# A helical minibinder against a SAM domain

A leucine wedged between an arginine and a glycine was the landmark of this site on a SAM domain-containing protein. Around it lay further leucines, a pair of threonines and a rim of charges.

The target: DEGRGPAPGSGTRQVFSMAAMNKEGGSGKESLKKPADPVEWTVMDVVEYFTEAGFPEQATAFQEQEIDGKSLLLMQRTDVLTGLSIRLGPALKIYEHHIKVLQQGHFEDEDPDGFLG

The starting minibinder: SSSDDEIIMEIEKLIEKLKNAKDMDADEKMKLFEKIVDKLAEKMLRDDDDEEDDPVLKKIFDELNEEKEELIREIKEAREKKSG

Modelled complex:
């Protein structure tokens, strides 16, 4: 019974939505569900992420600077604190609680035994 | 708490040093800024404080944000001189 999770009938939700890509979300316009790996995120995926994380005003700065997922994964703290024209308090929270976490998750997946370790 | 007071005092002292750093270039000022940020991050992570709920902390962030903006302007002006 443990195999039911990956079976089509049990509905691995990520498989269904990823497989149909931009078509399944027709009701939501482009219906762009964010890829699981931030490296694939568009600028609007990044904006959506931070808006949902509780930083709607700061998410606008990511759009204005055209920060996509690849850029997000390469940002250093100084880039976030000084490069986005956002207030320092929220910027520090965004970096410490979100960008670092996303970076750690991404690089652990691509380099599981890593040079980074 | 008293430990919060000590961290706040140290942060304010470093901010004053940044304000008076007329002999530092932009790189040195950025390093001092980063040192102040290290201490703020340490306080925020240790106490889980929210600047919106703490007027003293909010004042410190406001003050430091002004110094950040001045530092950014200094860097921008220096680059404009080279490009002019």
């Amino acid at each position: 019974d443990e195999g039911r999770g990956p079976a089509p009938g049990s509905g691995t939700r990520q498989v269904f939505s990823m497989a149909a890509m931009n078509k399944e979300g027709g009701s939501g316009k482009e219906s762009l569900k964010k890829p699981a790996d931030p490296v694939e995120w568009t600028v609007m995926d990044v904006v959506e992420y931070f808006t949902e994380a509780g930083f709607p005003e700061q998410a606008t700065a990511f759009q204005e600077q055209e920060i996509d997922g690849k850029s997000l994964l390469l940002m250093q703290r100084t880039d976030v604190l000084t490069g986005l024209s956002i207030r320092l308090g929220p910027a520090l929270k965004i970096y410490e609680h979100h960008i670092k976490v996303l970076q750690q998750g991404h690089f652990e997946d691509e380099d599981p035994d890593g040079f980074l370790g | 708490s008293s430990s919060d007071d000590e961290i706040i005092m140290e942060i304010e002292k470093l901010i004053e040093k940044l304000k008076n750093a007329k002999d530092m270039d932009a790189d040195e000022k950025m390093k001092l800024f980063e040192k102040i940020v290290d201490k703020l991050a340490e306080k925020m992570l240790r106490d889980d404080d929210d600047e919106e709920d703490d007027p003293v902390l909010k004042k410190i962030f406001d003050e430091l944000n002004e110094e950040k903006e001045e530092l950014i302007r200094e860097i921008k002006e220096a680059r404009e001189k080279k490009s002019g």

All structures and binding effects here were computed, and none was measured at the bench.

The binder laid its second and third helices across that leucine, the target's Leu88. Each mutant was compared with its parent, the best design up to that point.

## The charged rim and the leucine patch

The predicted binding outcome for D62W/I72W, set against the parent, was a loss. On the binder's third helix, Asp62 had formed a salt bridge with the target's Arg87, whereas tryptophan found no lasting partner. Trp72 simply rested on the target's Thr82, as isoleucine had.

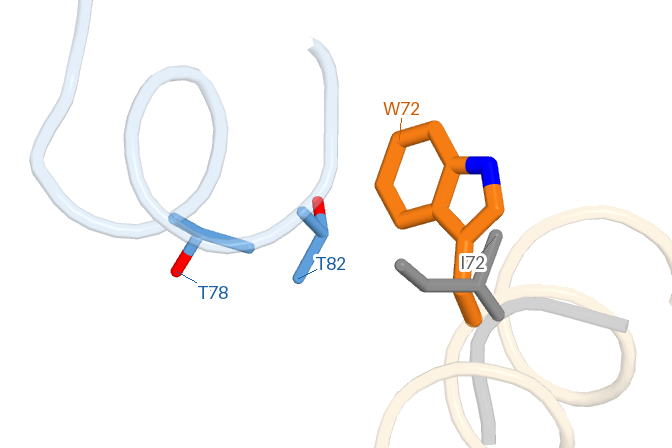
I72W near target Thr78 and Thr82, with the old binder overlaid on the new pose, the old side chain gray, the new one orange and target residues blue. These views use one predicted model apiece and draw its polar contacts as dashes; the text goes by what most predictions agree on, which may be fewer bonds.

Incorporating E34L/G84Q left predicted affinity about the same. On the second helix, Glu34 had made a salt bridge to the target's Arg77 and hydrogen bonds to Arg77 and Thr78. Leucine only leaned on Thr78, and the binder's last residue stayed out of contact, so those polar bonds appeared replaceable.

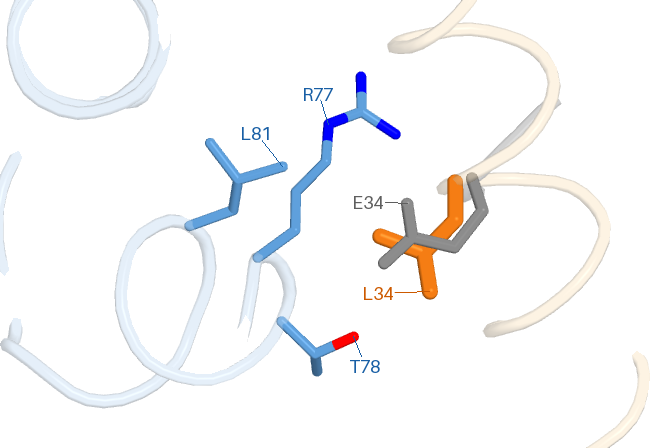
E34L beside target Arg77, Thr78 and Leu81.

For the M30A/F33K/V37W mutant, predicted affinity fell sharply. The binder's Met30 had grazed target Thr78, while Phe33 and Val37 together covered target Leu81, Leu88 and Leu92. The mutant could not be placed reliably, perhaps because a charge and a bulky ring suited this hydrophobic patch poorly.

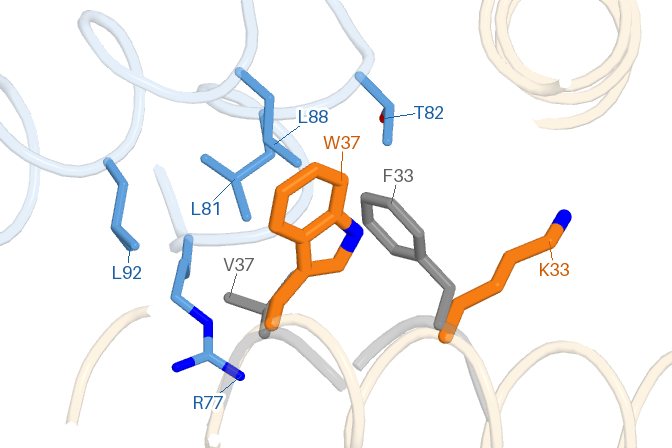
V37W and F33K overlaid on the parent's pose, with target Arg77, Leu81, Thr82, Leu88 and Leu92.

Introduced into the binder, L64Y/I72K gave a severely compromised computed affinity. Leu64 had sat against the target's Leu88, and Ile72 against its Thr82. Again no dependable arrangement emerged, suggesting that this face of the third helix resisted longer, more polar side chains.

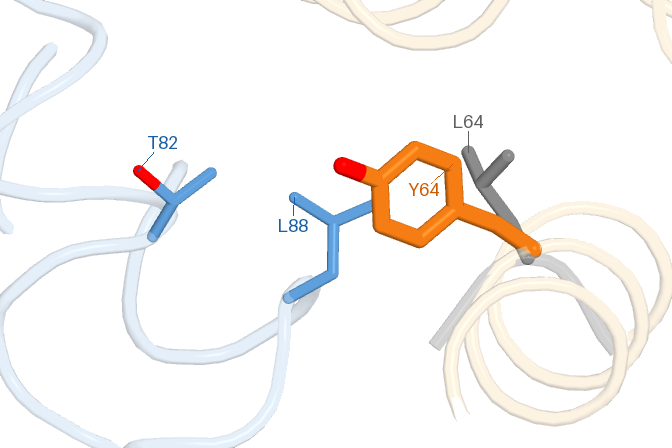
L64Y with target Thr82 and Leu88.

The F61M/I72Q mutant, built from the same parent, was predicted to be the weaker binder. Met61 kept phenylalanine's contacts with target Leu88 and Gly89, and Gln72 traded packing on target Thr82 for a hydrogen bond to its backbone. The cost may have arisen elsewhere, as the binder's Val37 left target Leu92 and Glu34 lost a backbone hydrogen bond with target Arg77.

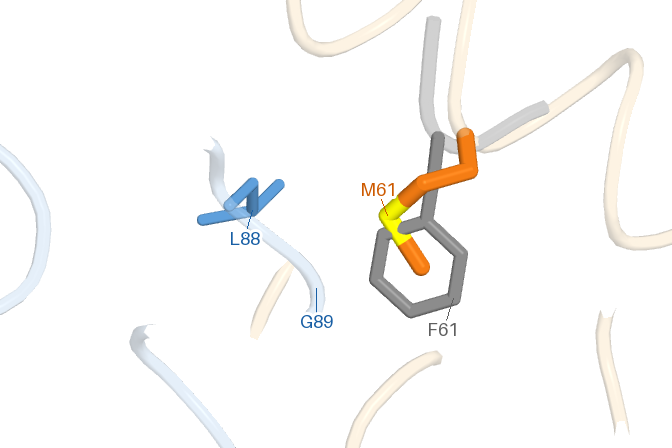
F61M with target Leu88 and Gly89.

The modelled outcome for L40M/N65F was a loss against the parent. Asn65 had hydrogen bonded to the backbone of target Leu88, which a phenylalanine side chain cannot do, and Met40 only brushed target Leu92. A new salt bridge from the binder's Asp49 to target Lys93 came alongside the loss of Glu34's bridge to target Arg77.

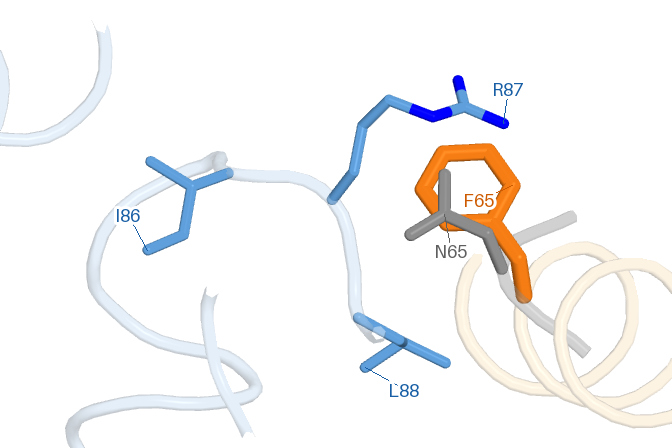
N65F beside target Ile86, Arg87 and Leu88.

## Around the target's arginines

Incorporating E51N/D62E did not appreciably alter predicted affinity. In the binder's loop, Asn51 gave up faint contacts with target Gly89 and Pro90. Glu62 kept its charge but hardly reached target Arg87, so that salt bridge seemed dispensable.

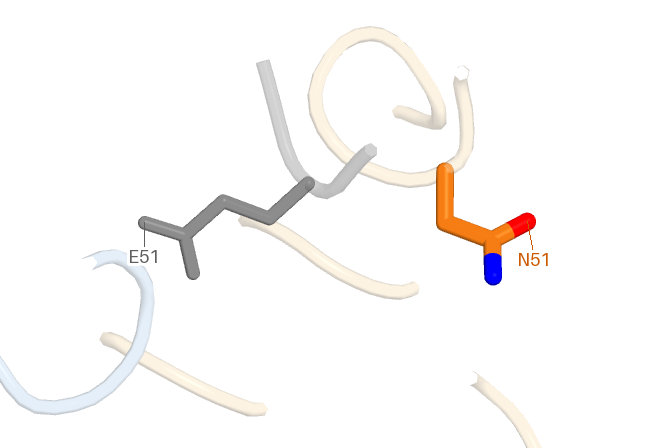
E51N with the old binder overlaid on the new pose and no target residue near enough to draw.

For E34H/D38R/D62E, expected affinity fell relative to the parent. The binder's Glu34 and Asp38 both lost their salt bridges to target Arg77, and Glu62 again only grazed target Arg87. Since losing the bridges at 34 and 62 had each been tolerated, the positive Arg38 facing Arg77 was a plausible, though unisolated, cause.

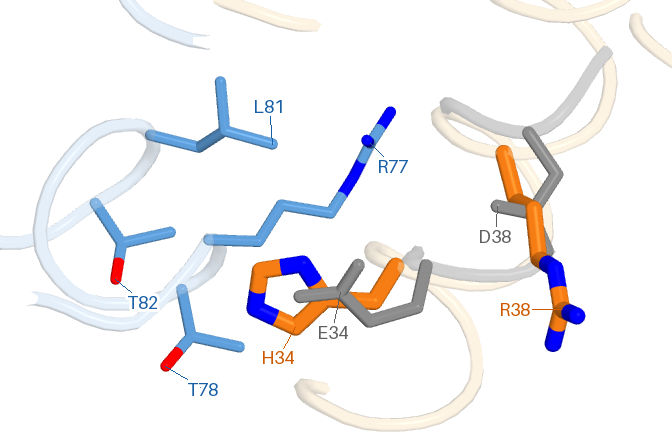
E34H and D38R with target Arg77, Thr78, Leu81 and Thr82.

Once introduced, E34M/L64F compromised the predicted affinity. Met34 replaced polar bonds with packing against target Arg77, Thr78 and Leu81, and Phe64 stayed on target Leu88. The ring may have shifted the helices, since the binder's Lys68 lost its hydrogen bond to the Leu81 backbone and Ala41 left target Leu92.

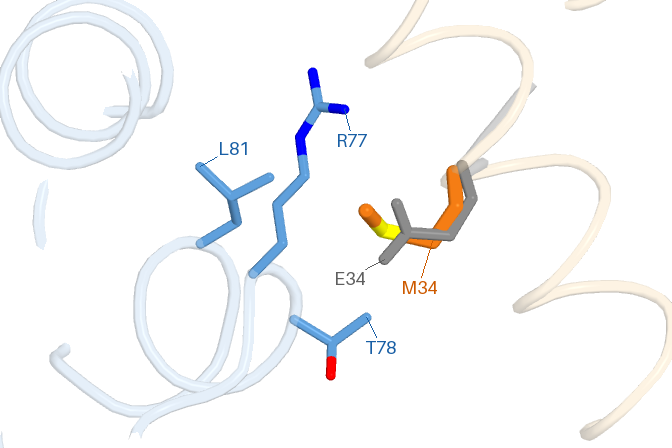
E34M with target Arg77, Thr78 and Leu81.

## The target helix from Gly89 to His97

Built from the starting design, A41V/F61L was predicted to be the stronger binder, and it became the parent. Val41 kept alanine's contact with target Leu92 and also reached Glu96, while Leu61 covered target Leu88 and Gly89 as phenylalanine had. A little more bulk at 41 may have filled a gap, but either mutation could have supplied the gain.

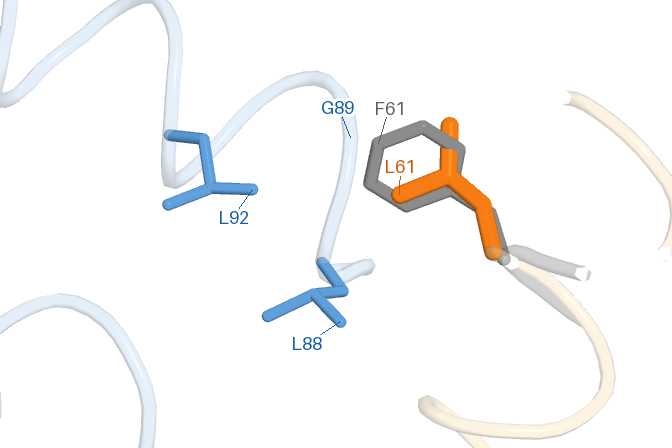
F61L with target Leu88, Gly89 and Leu92.

Against this new parent, the computed outcome for F33Y/V41I/L45V was a loss. Ile41 added a contact with target Arg77, but Tyr33 came off target Leu81, and the shorter Val45 kept target Glu96 while losing His97. A hydroxyl among leucines may have been unwelcome.

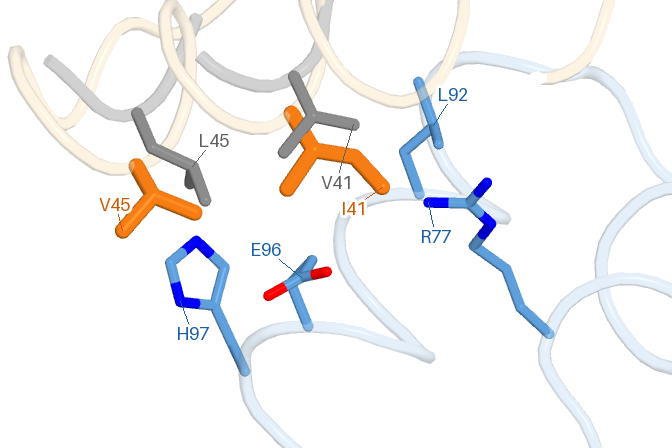
V41I and L45V with target Arg77, Leu92, Glu96 and His97.

Incorporating D49R/E51F/L57M boosted predicted affinity, and all three mutations were carried forward. Glu51 had only skimmed target Gly89 and Pro90, whereas Phe51 settled on target Leu92. The binder's Glu52 also gained a salt bridge to target Lys93, and Met44 met target Glu96. Positions 49 and 57 had no persistent contact before or after, so the ring anchoring the loop was the likeliest explanation, though it was never tested alone.

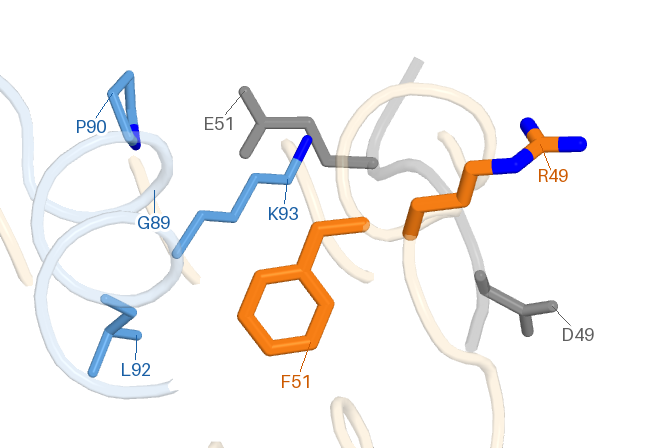
E51F and D49R with target Gly89, Pro90, Leu92 and Lys93.

## The target's Arg87 loop, Glu96 and the periphery

For E34D/L45E/N65S, modelled affinity dropped below the parent's. Asp34 held target Arg77 but lost Thr78, and Ser65 lost the hydrogen bond to the backbone of target Leu88. Glu45, replacing a leucine that by now had no stable contact, brought a probably repulsive charge close to target Glu96.

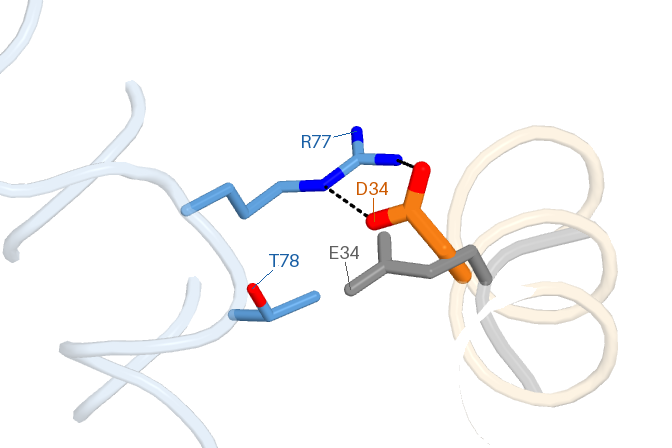
E34D with target Arg77 and Thr78.

Introduced into the binder, L45Y/N65D improved the predicted affinity and gave the next parent. Unlike leucine, Tyr45 lay against target Glu96 and hydrogen bonded to it. Asp65 kept asparagine's bond to the backbone of target Leu88 and added a salt bridge with Arg87. Each mutation thus offered a target charge a complementary partner, and their shares could not be separated.

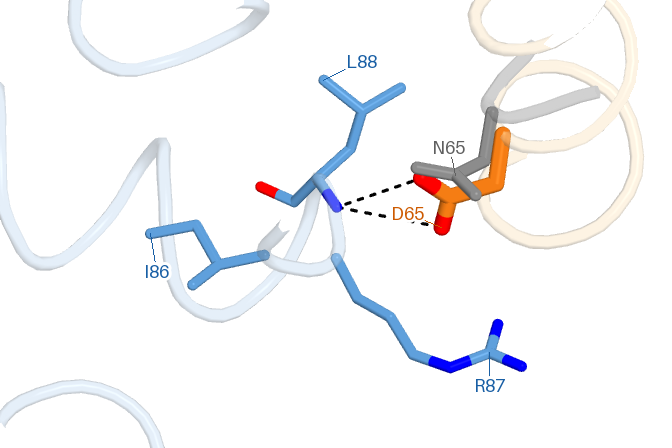
N65D with target Ile86, Arg87 and Leu88.

The E28A/K76R mutant, built from that parent, was predicted to be neither stronger nor weaker, and was not kept. Neither binder position engaged the target before or after.

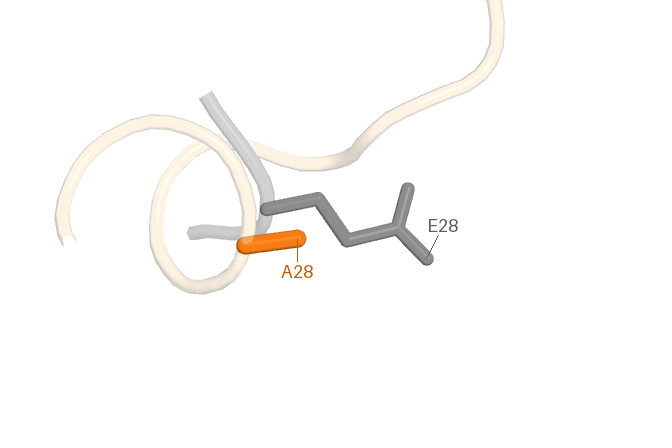
E28A, with no target residue near enough to draw.

The predicted outcome for D65E/K68Y was a loss relative to the parent. The longer Glu65 still bonded to the backbone of target Leu88 but lost the Arg87 salt bridge. Lys68 had hydrogen bonded to the backbones of target Leu81 and Ile86, and tyrosine kept only the former. Geometry seemed to matter here along with charge.

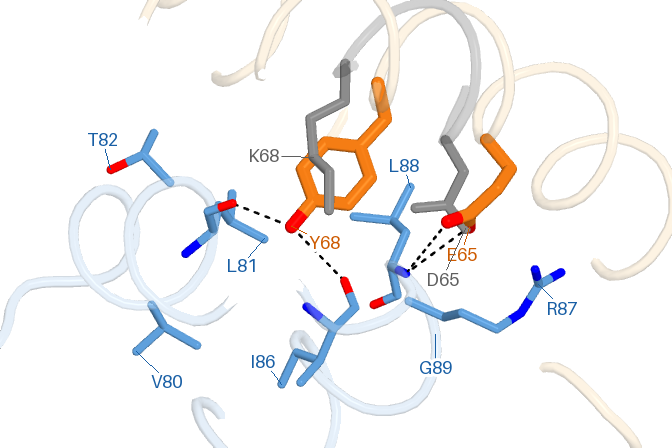
K68Y and D65E with target Val80, Leu81, Thr82, Ile86, Arg87, Leu88 and Gly89.

Incorporating V37L/D65M greatly reduced computed affinity. Leu37 touched target Arg77 and Leu81 as valine had, but Met65 surrendered both the salt bridge and the backbone hydrogen bond. That was probably costly, although the binder's Phe33 also left target Leu88, and crowding at 37 could not be excluded.

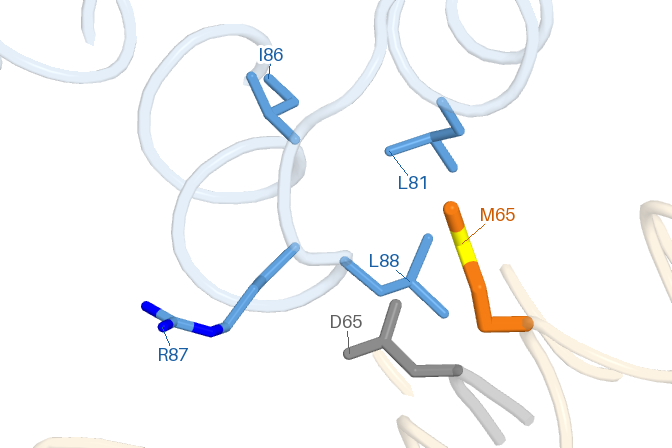
D65M with target Leu81, Ile86, Arg87 and Leu88.

For F33M/D50L/L61W, predicted affinity fell. Trp61 spread from target Gly89 onto Leu88 and Leu92, but Met33 lost phenylalanine's hold on target Leu81 and Leu88, and Leu50 forfeited the salt bridge to target Lys93. The broader ring apparently did not compensate.

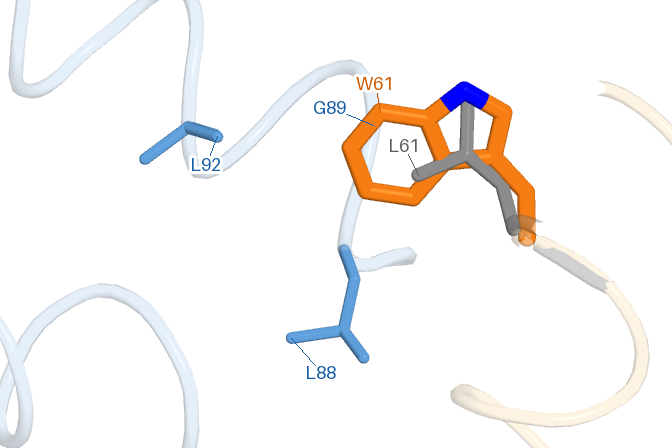
L61W with target Leu88, Gly89 and Leu92.

## The whole interface

The best design carried A41V/L45Y/D49R/E51F/L57M/F61L/N65D. It had a confidently modelled interface and was predicted to bind far better than the start.

Its sequence: SSSDDEIIMEIEKLIEKLKNAKDMDADEKMKLFEKIVDKLVEKMYRDDRDFEDDPVMKKILDELDEEKEELIREIKEAREKKSG

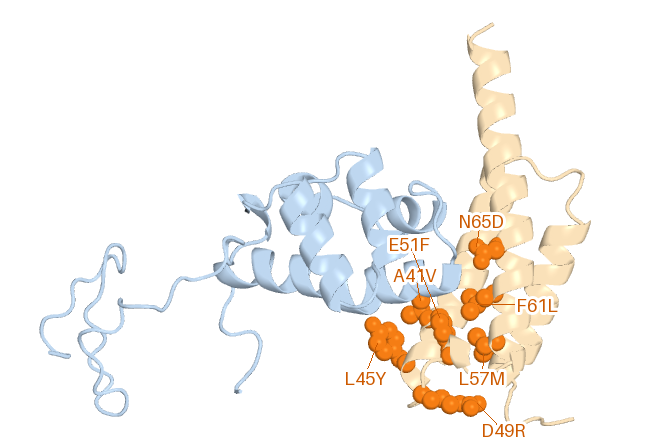
The final complex, with the target pale blue, the binder pale orange and the side chains that differ from the start as orange spheres.

The predictions favored a closely fitted hydrophobic center, with the binder's Phe33, Val37 and Leu64 over target Leu81 and Leu88, modest side chains at 41 and 61, and a ring at 51 on target Leu92. Around it they favored complementary polar groups: the short acid Asp65 for target Arg87 and the Leu88 backbone, Lys68 for the backbones of target Leu81 and Ile86, Tyr45 for target Glu96, and acids facing target Arg77 and Lys93. The salt bridges from binder positions 34 and 62 looked more negotiable.

Because mutations always came in groups, these preferences remained inferences. What the predictions disfavored was charge or extra bulk in the center, like charges opposite target Arg77 or Glu96, and giving up the hydrogen bonds from binder positions 65 and 68 to the target's backbone.